# Editing a minibinder against a DUF192 protein

The target is a DUF192 domain-containing protein from Bdellovibrionales.

Target sequence: MAQLKNLTKNQIITAKVIEARTFWERSKGLLGRDGIDRDTSMWIHQCPSIHTFFMRFTIDAVFVDHQLKVTSIKDKIPPGRITVPTFGSSSVFEMAAGLAREMNIQVGDQLHVGD

Starting binder: NKYNMSDEEIRELARLIAQGFYNMVKKGKIKKSQLPKNLEEVIFRFYYSGFKKVNEEGLSIEEALKEVFKEFSFLHPPVLKLLSLAFYFMLNFL

Here is the predicted structure of the unmutated complex.
């Protein structure tokens, strides 16, 4: 199982990464779930903006460019919201609410997905 | 299939959206006076129809919305607008 790592801070952010690559996977996202484990993130490819319309719980969203450098962080997004696209954003990691602040993830940090 | 979704995947996505919308109503996030009595089923049918049109019939998002807009014209305008916006964003953004 691939991990989400912050190379800039030498941290593991989540030990498990779920990838959403197909249109269906990306569209489904976290819909139907009652939460996400703090040790799991979802990497939604080709996703420069998200909405939380119809979600059941609050999340953190960490946007990255094509090289997985953090471009924007939206913490504690409640259900029923739409984010404004940030220039340069290519994909997003969705994770448990509060985790991005807890792990001190910052714009410019270099992330990595790997085991 | 334009988005490479099976009928089962379309049904699941439409049902998840319908359930999410219903939950928003329960939490008071949408005005109850503007809602049909069978809200969850109507929303399911809205998204099932729209996704089938873009995925299997090959319609553009705009063409599919035109047809779905007519099909569901009995909905109060603010509700119809909200469902149409969400449909558009789900196909263009995530």
């Amino acid at each position: 199982m691939a991990q989400l790592k912050n190379l800039t801070k030498n941290q593991i952010i989540t030990a498990k990464v779920i990838e959403a690559r197909t249109f269906w996977e990306r569209s489904k996202g976290l819909l139907g779930r009652d939460g996400i484990d703090r040790d799991t993130s979802m990497w939604i490819h080709q996703c420069p903006s998200i909405h939380t319309f119809f979600m059941r719980f609050t999340i953190d969203a960490v946007f990255v460019d094509h090289q997985l450098k953090v471009t924007s962080i939206k913490d504690k997004i409640p259900p029923g919201r739409i984010t404004v696209p940030t220039f340069g954003s290519s994909s997003v990691f969705e994770m448990a609410a509060g985790l991005a602040r807890e792990m001190n993830i910052q714009v410019g940090d270099q992330l990595h997905v790997g085991d | 299939n334009k988005y490479n979704m099976s009928d089962e995947e379309i049904r699941e996505l439409a049902r998840l959206i319908a359930q999410g919308f219903y939950n928003m109503v329960k939490k008071g996030k949408i005005k109850k006076s503007q809602l049909p009595k069978n809200l969850e089923e109507v929303i399911f049918r809205f998204y099932y129809s729209g996704f089938k049109k873009v995925n299997e019939e090959g319609l553009s998002i705009e063409e599919a919305l035109k047809e779905v807009f007519k099909e569901f014209s009995f909905l109060h305008p603010p509700v119809l607008k909200l469902l149409s916006l969400a449909f558009y964003f789900m196909l263009n953004f995530l």

Every structure and binding effect described here is computed, not measured.

## Mutant 1

Problem: Binder Ile17, in helix 1, rests on target Phe54, while loop residue Lys29 and helix 4's Leu82 make no lasting contact. Will Ile17→Leu, Lys29→Ala and Leu82→Ser let the modelled binder engage the target more strongly?

Solution: No, less strongly, by prediction. No reliable pose emerges, so the cause is unclear, and the starting design remains the current lead.

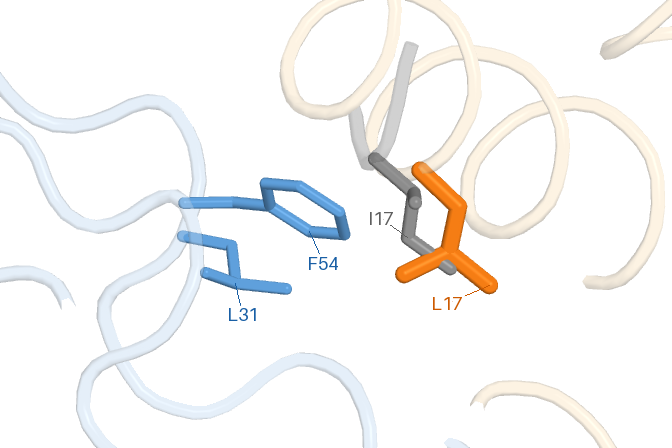
Ile17→Leu beside target Leu31 and Phe54, with the old side chain gray, the new one orange and target residues blue. Each close-up shows one of several predicted models, with close polar atoms joined by dashes; a bond that most other predictions lack is treated as absent in the text.

## Mutant 2

Problem: Binder Asn23, in helix 1, grazes target Arg56, while binder loop residues Leu75 and His76 have no steady partner. How should Asn23→Phe, Leu75→Ile and His76→Lys rank against the current lead?

Solution: Above it in predicted binding, so all three edits carry forward. The new phenylalanine lies against target Arg56, although binder Glu12 loses its salt bridge to target Lys28. Aromatic rings pair well with arginine, which may contribute, but no edit is tested alone.

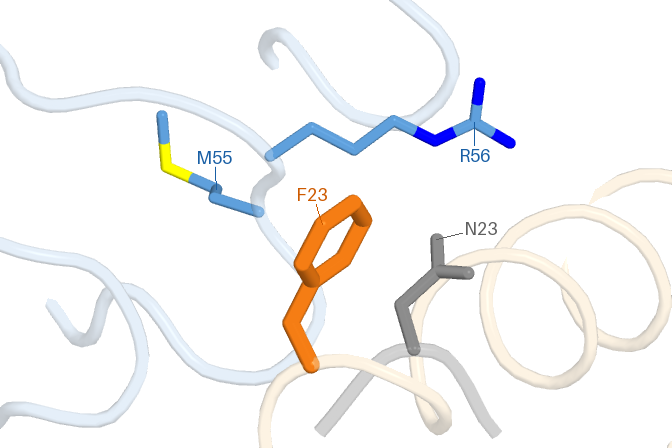
Asn23→Phe beside target Met55 and Arg56.

## Mutant 3

Problem: Binder Ile17 touches target Phe54, Met24 in helix 1 touches target Phe53 and Phe54, and Leu91 in helix 4 touches target Phe23. Do Ile17→Leu, Met24→Leu and Leu91→Glu make a stronger predicted binder?

Solution: No, it is predicted to be weaker, with no dependable pose. Placing a charge against an aromatic ring is one possible cost.

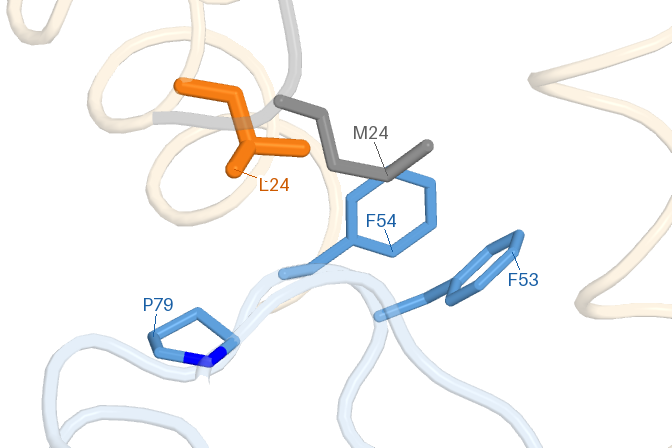
Met24→Leu beside target Phe53, Phe54 and Pro79.

## Mutant 4

Problem: In helix 1, Leu16 meets target Lys28 and Leu31, and Gly20 skims target Phe54. Helix 4's Met90 meets target His51 and Phe54. How do Leu16→Tyr, Gly20→Leu and Met90→Phe stack up against the current lead?

Solution: Far behind it in computed binding, with no convincing placement. All three edits add bulk, which may crowd the interface.

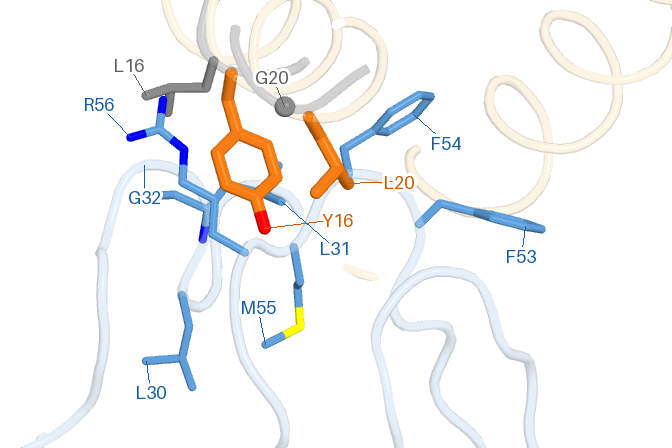
Leu16→Tyr and Gly20→Leu, overlaid on the earlier pose, near target Leu31, Gly32 and Phe54.

## Mutant 5

Problem: Helix 1's Glu9 leans on target Trp24, and helix 4's Phe89 on target Phe53 and Ile82. Do Glu9→Asp and Phe89→Gln improve predicted binding, or are they a liability?

Solution: They are a predicted liability, and the pose is uncertain. Aspartate may reach the tryptophan less well, and polar glutamine may suit the hydrophobic patch poorly.

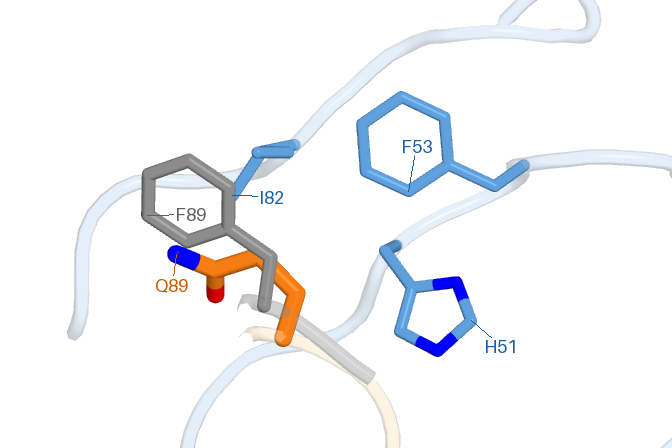
Phe89→Gln beside target His51, Phe53 and Ile82.

## Mutant 6

Problem: Helix 1's Glu9 and Glu12 contact target Trp24, and its Ile17 contacts target Phe54. Would you expect Glu9→Ala, Glu12→Gln and Ile17→Val to give a better binder?

Solution: No, the prediction is a poorer binder with no settled pose. Shortening binder residues 9 and 17 may remove useful packing.

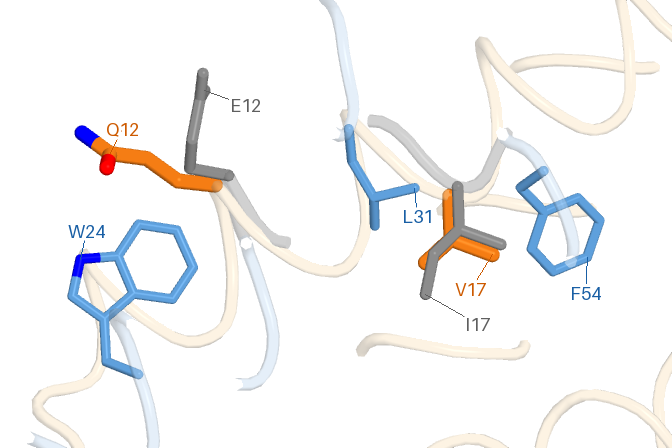
Ile17→Val and Glu12→Gln near target Trp24, Leu31 and Phe54.

## Mutant 7

Problem: Helix 1's Gln19 hydrogen-bonds to target Arg56, and binder Phe89 covers target Phe53 and Ile82. Will Gln19→Glu and Phe89→Ile let the modelled binder engage more strongly?

Solution: Yes, more strongly, by prediction, and this becomes the current lead. Glu19 forms a salt bridge with target Arg56, while Ile89 keeps both partners and adds target His51. Charge pairing, a better hydrophobic fit or both could be responsible.

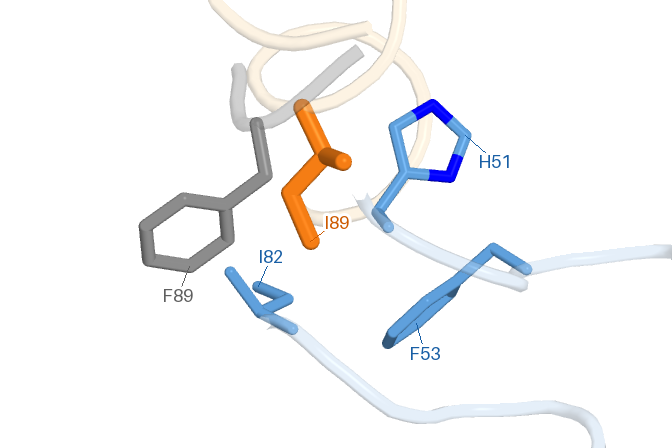
Phe89→Ile beside target His51, Phe53 and Ile82.

## Mutant 8

Problem: In the binder's loops, Tyr3 touches target Phe23, and Leu94 touches target Arg26 and Cys47. Binder Gly20 brushes target Phe54. Where should Tyr3→Phe, Gly20→Phe and Leu94→Arg rank?

Solution: Below the current lead in predicted binding. Both loop positions keep their partners, and Phe20 reaches target Phe54 and Met55. However, binder Met24 loses target Phe54 and binder Met90 loses target His51, suggesting that the added ring displaces existing packing.

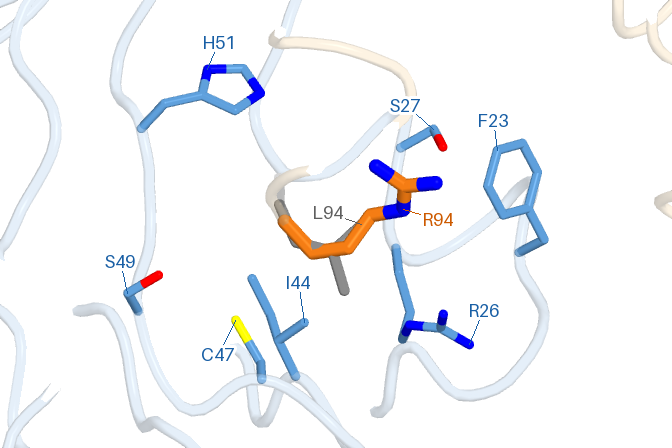
Leu94→Arg near target Phe23, Arg26, Ser27 and Cys47.

## Mutant 9

Problem: Helix 1's Leu13 sits against target Trp24 and Ser27, binder Glu19 pairs with target Arg56, and binder Lys29 now hydrogen-bonds to target Pro79's backbone. Do Leu13→His, Glu19→Gln and Lys29→Ala make a stronger predicted binder?

Solution: No, it is computed to be weaker. His13 keeps target Trp24 and hydrogen-bonds to Ser27, but Gln19 gives up the salt bridge and Ala29 the backbone bond. Those losses may outweigh the new bond.

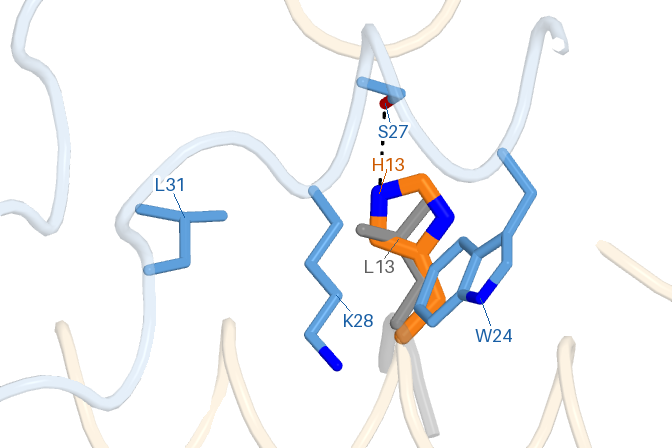
Leu13→His near target Trp24, Ser27, Lys28 and Leu31.

## Mutant 10

Problem: Along helix 1, Leu16 contacts target Lys28 and Leu31, Phe21 contacts target Phe54, and Lys27 has no regular partner. How do Leu16→Phe, Phe21→Leu and Lys27→His compare with the current lead?

Solution: They fall far behind in predicted binding, without a trustworthy pose. A ring may be too bulky at binder position 16, while position 21 may miss its aromatic contact.

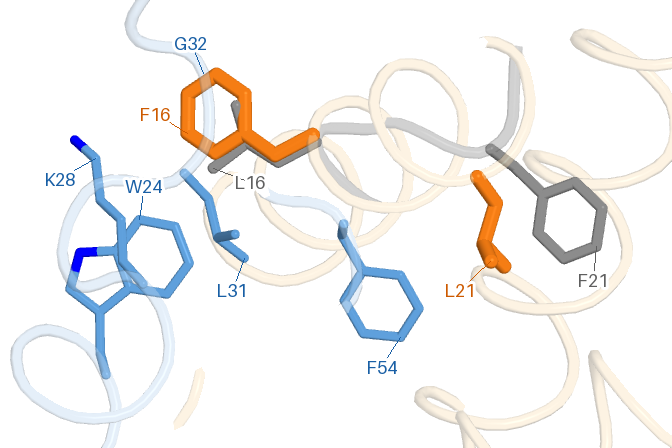
Leu16→Phe and Phe21→Leu near target Lys28, Leu31 and Phe54.

## Mutant 11

Problem: Binder Tyr48, in helix 2, makes no sustained contact with the target. Does Tyr48→Lys improve predicted binding, or is it a liability?

Solution: It greatly improves predicted binding and joins the current lead. Lys48 makes no sustained contact either, yet the interface shifts. Binder Met5, Phe51 and Leu82 gain target Trp24, Phe23 and Phe53, respectively. Binder Leu13 leaves target Ser27, and binder Met90 leaves target His51 and Phe54. The effect seems indirect, perhaps through how the helices settle together, but the contacts do not establish a mechanism.

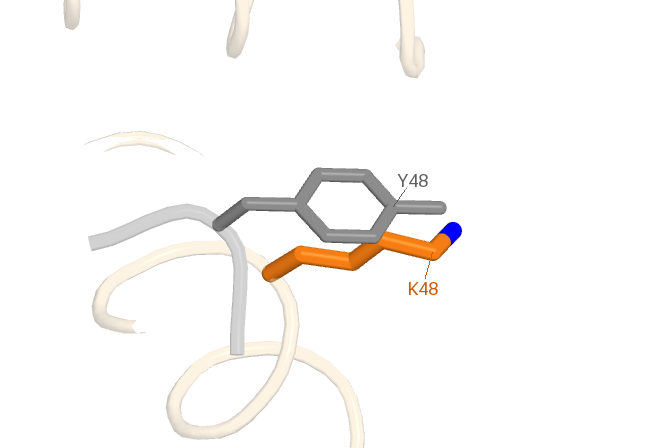
Tyr48→Lys, with the old binder overlaid on the new pose and no target residue near enough to draw.

## Mutant 12

Problem: Binder Glu19 now only grazes target Gly32 and Arg56, as binder Gly20 does target Phe54. Would you expect Glu19→Asp and Gly20→Gln to give a better binder?

Solution: No, the prediction is a far poorer binder. Asp19 hardly reaches target Arg56. Gln20 meets target Phe54 and hydrogen-bonds to Arg56 and the Met55 backbone, yet binder Met24 again loses Phe54. A side chain at position 20 may obstruct close packing despite making bonds of its own.

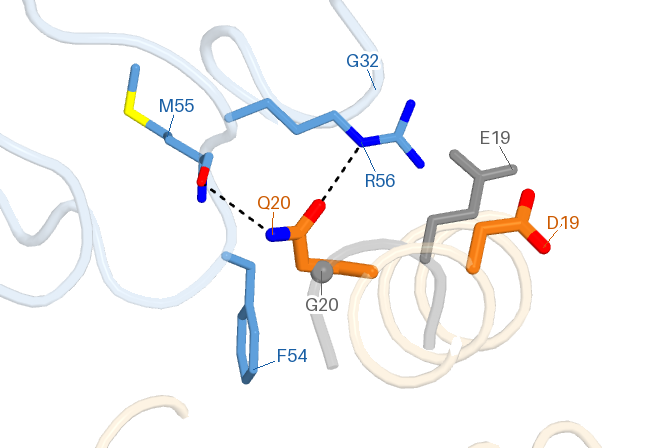
Gly20→Gln and Glu19→Asp near target Gly32, Phe54, Met55 and Arg56.

## Mutant 13

Problem: Helix 4's Leu85 rests on target Phe53. Will Leu85→Met let the modelled binder engage more strongly?

Solution: No, about as strongly, by prediction, so leucine stays. Methionine touches the same ring, suggesting that either similarly sized hydrophobic side chain serves.

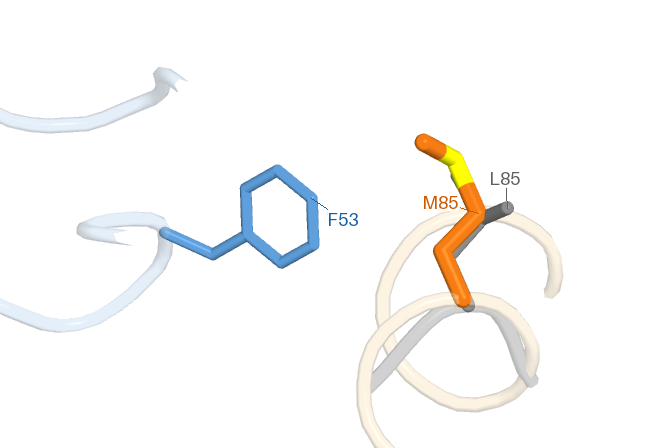
Leu85→Met beside target Phe53.

## Mutant 14

Problem: Binder Ile17 and helix 4's Ala86 both contact target Phe54, while binder Leu91 now just skims target Phe23. How should Ile17→Ala, Ala86→Pro and Leu91→His be ranked?

Solution: Far below the current lead in computed binding. Ala17 still touches target Phe54, but Pro86 only brushes target His51, and His91 has no stable partner. Proline may distort helix 4, whose Leu82, Ile89 and Met90 also lose contacts, though the other edits could share the blame.

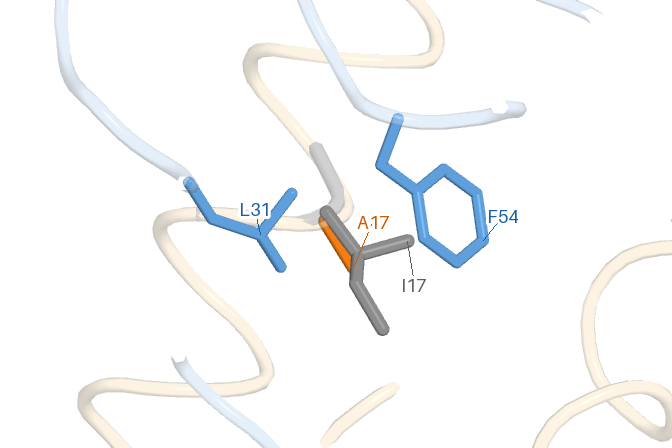
Ile17→Ala beside target Leu31 and Phe54.

## Mutant 15

Problem: Binder Glu19 lightly touches target Gly32 and Arg56. Binder Met24 meets target Phe53 and Phe54, and binder Ala86 meets the latter. How do Glu19→Ile, Met24→Ile and Ala86→Glu stack up?

Solution: Behind the current lead in predicted binding. Ile19 lies against target Arg56, but Ile24 keeps only Phe54, and binder Phe93 loses target Ser49. Glu86 hydrogen-bonds to target His51 while touching Phe54, where burying a charge may cost more than the bond repays.

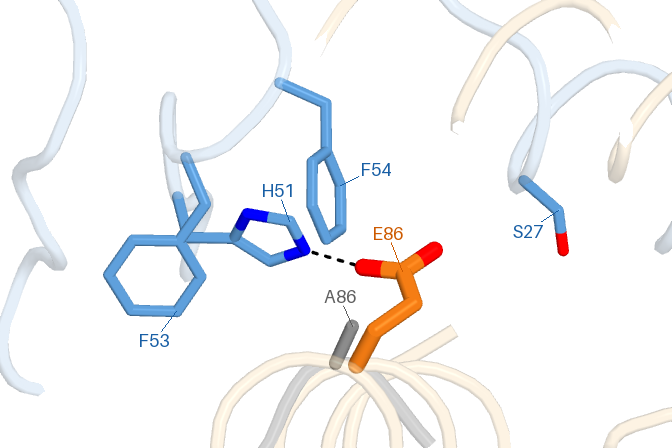
Ala86→Glu near target Ser27, His51, Phe53 and Phe54.

## Mutant 16

Problem: Binder Glu9 and Leu13 both lean on target Trp24. Do Glu9→Ile and Leu13→Phe help or hinder predicted binding?

Solution: They hinder it in the model. Both keep target Trp24, Phe13 adds target Leu31, and binder Glu12 regains its salt bridge to target Lys28. These contacts do not explain the decline.

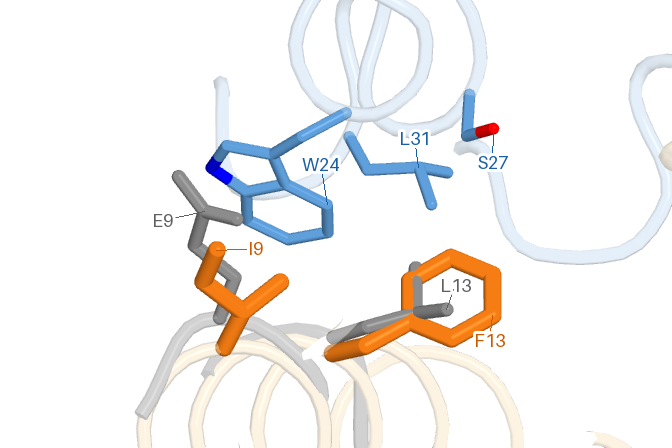
Leu13→Phe and Glu9→Ile near target Trp24, Ser27 and Leu31.

## What the predictions favor

The best design is mutant 11, predicted to bind far better than the start, with a confidently modelled interface. It carries Gln19→Glu, Asn23→Phe, Tyr48→Lys, Leu75→Ile, His76→Lys and Phe89→Ile.

Final binder: NKYNMSDEEIRELARLIAEGFYFMVKKGKIKKSQLPKNLEEVIFRFYKSGFKKVNEEGLSIEEALKEVFKEFSFIKPPVLKLLSLAFYIMLNFL

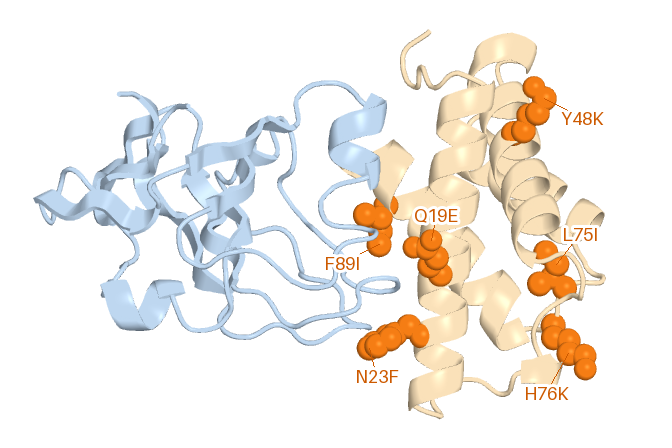
The final complex, with the target pale blue, the binder pale orange and side chains that differ from the start as orange spheres.

The predictions favor hydrophobic cover for the target's aromatic residues. Binder Ile17, Phe21, Met24, Leu82, Leu85, Ala86 and Ile89 surround target Phe53 and Phe54, with methionine equally acceptable at 85. Binder Tyr3, Met5, Phe51, Met90 and Leu94 meet target Phe23, while binder Met5, Glu9, Glu12 and Leu13 meet target Trp24.

They also favor binder Leu16 against target Lys28 and Leu31, and binder Phe23 and Glu19 near target Arg56, although that salt bridge does not persist. Lysine at binder position 48, outside the interface, is the only gain traced to a single edit.

The predictions argue against replacing binder Gly20 or Ile17, placing rings at 13 or 16, putting glutamine at 89, or putting proline or glutamate at 86. Each warning comes from combined edits and is therefore tentative. Extra contacts alone are a poor guide, since several mutants gain hydrogen bonds or salt bridges and still lose predicted binding.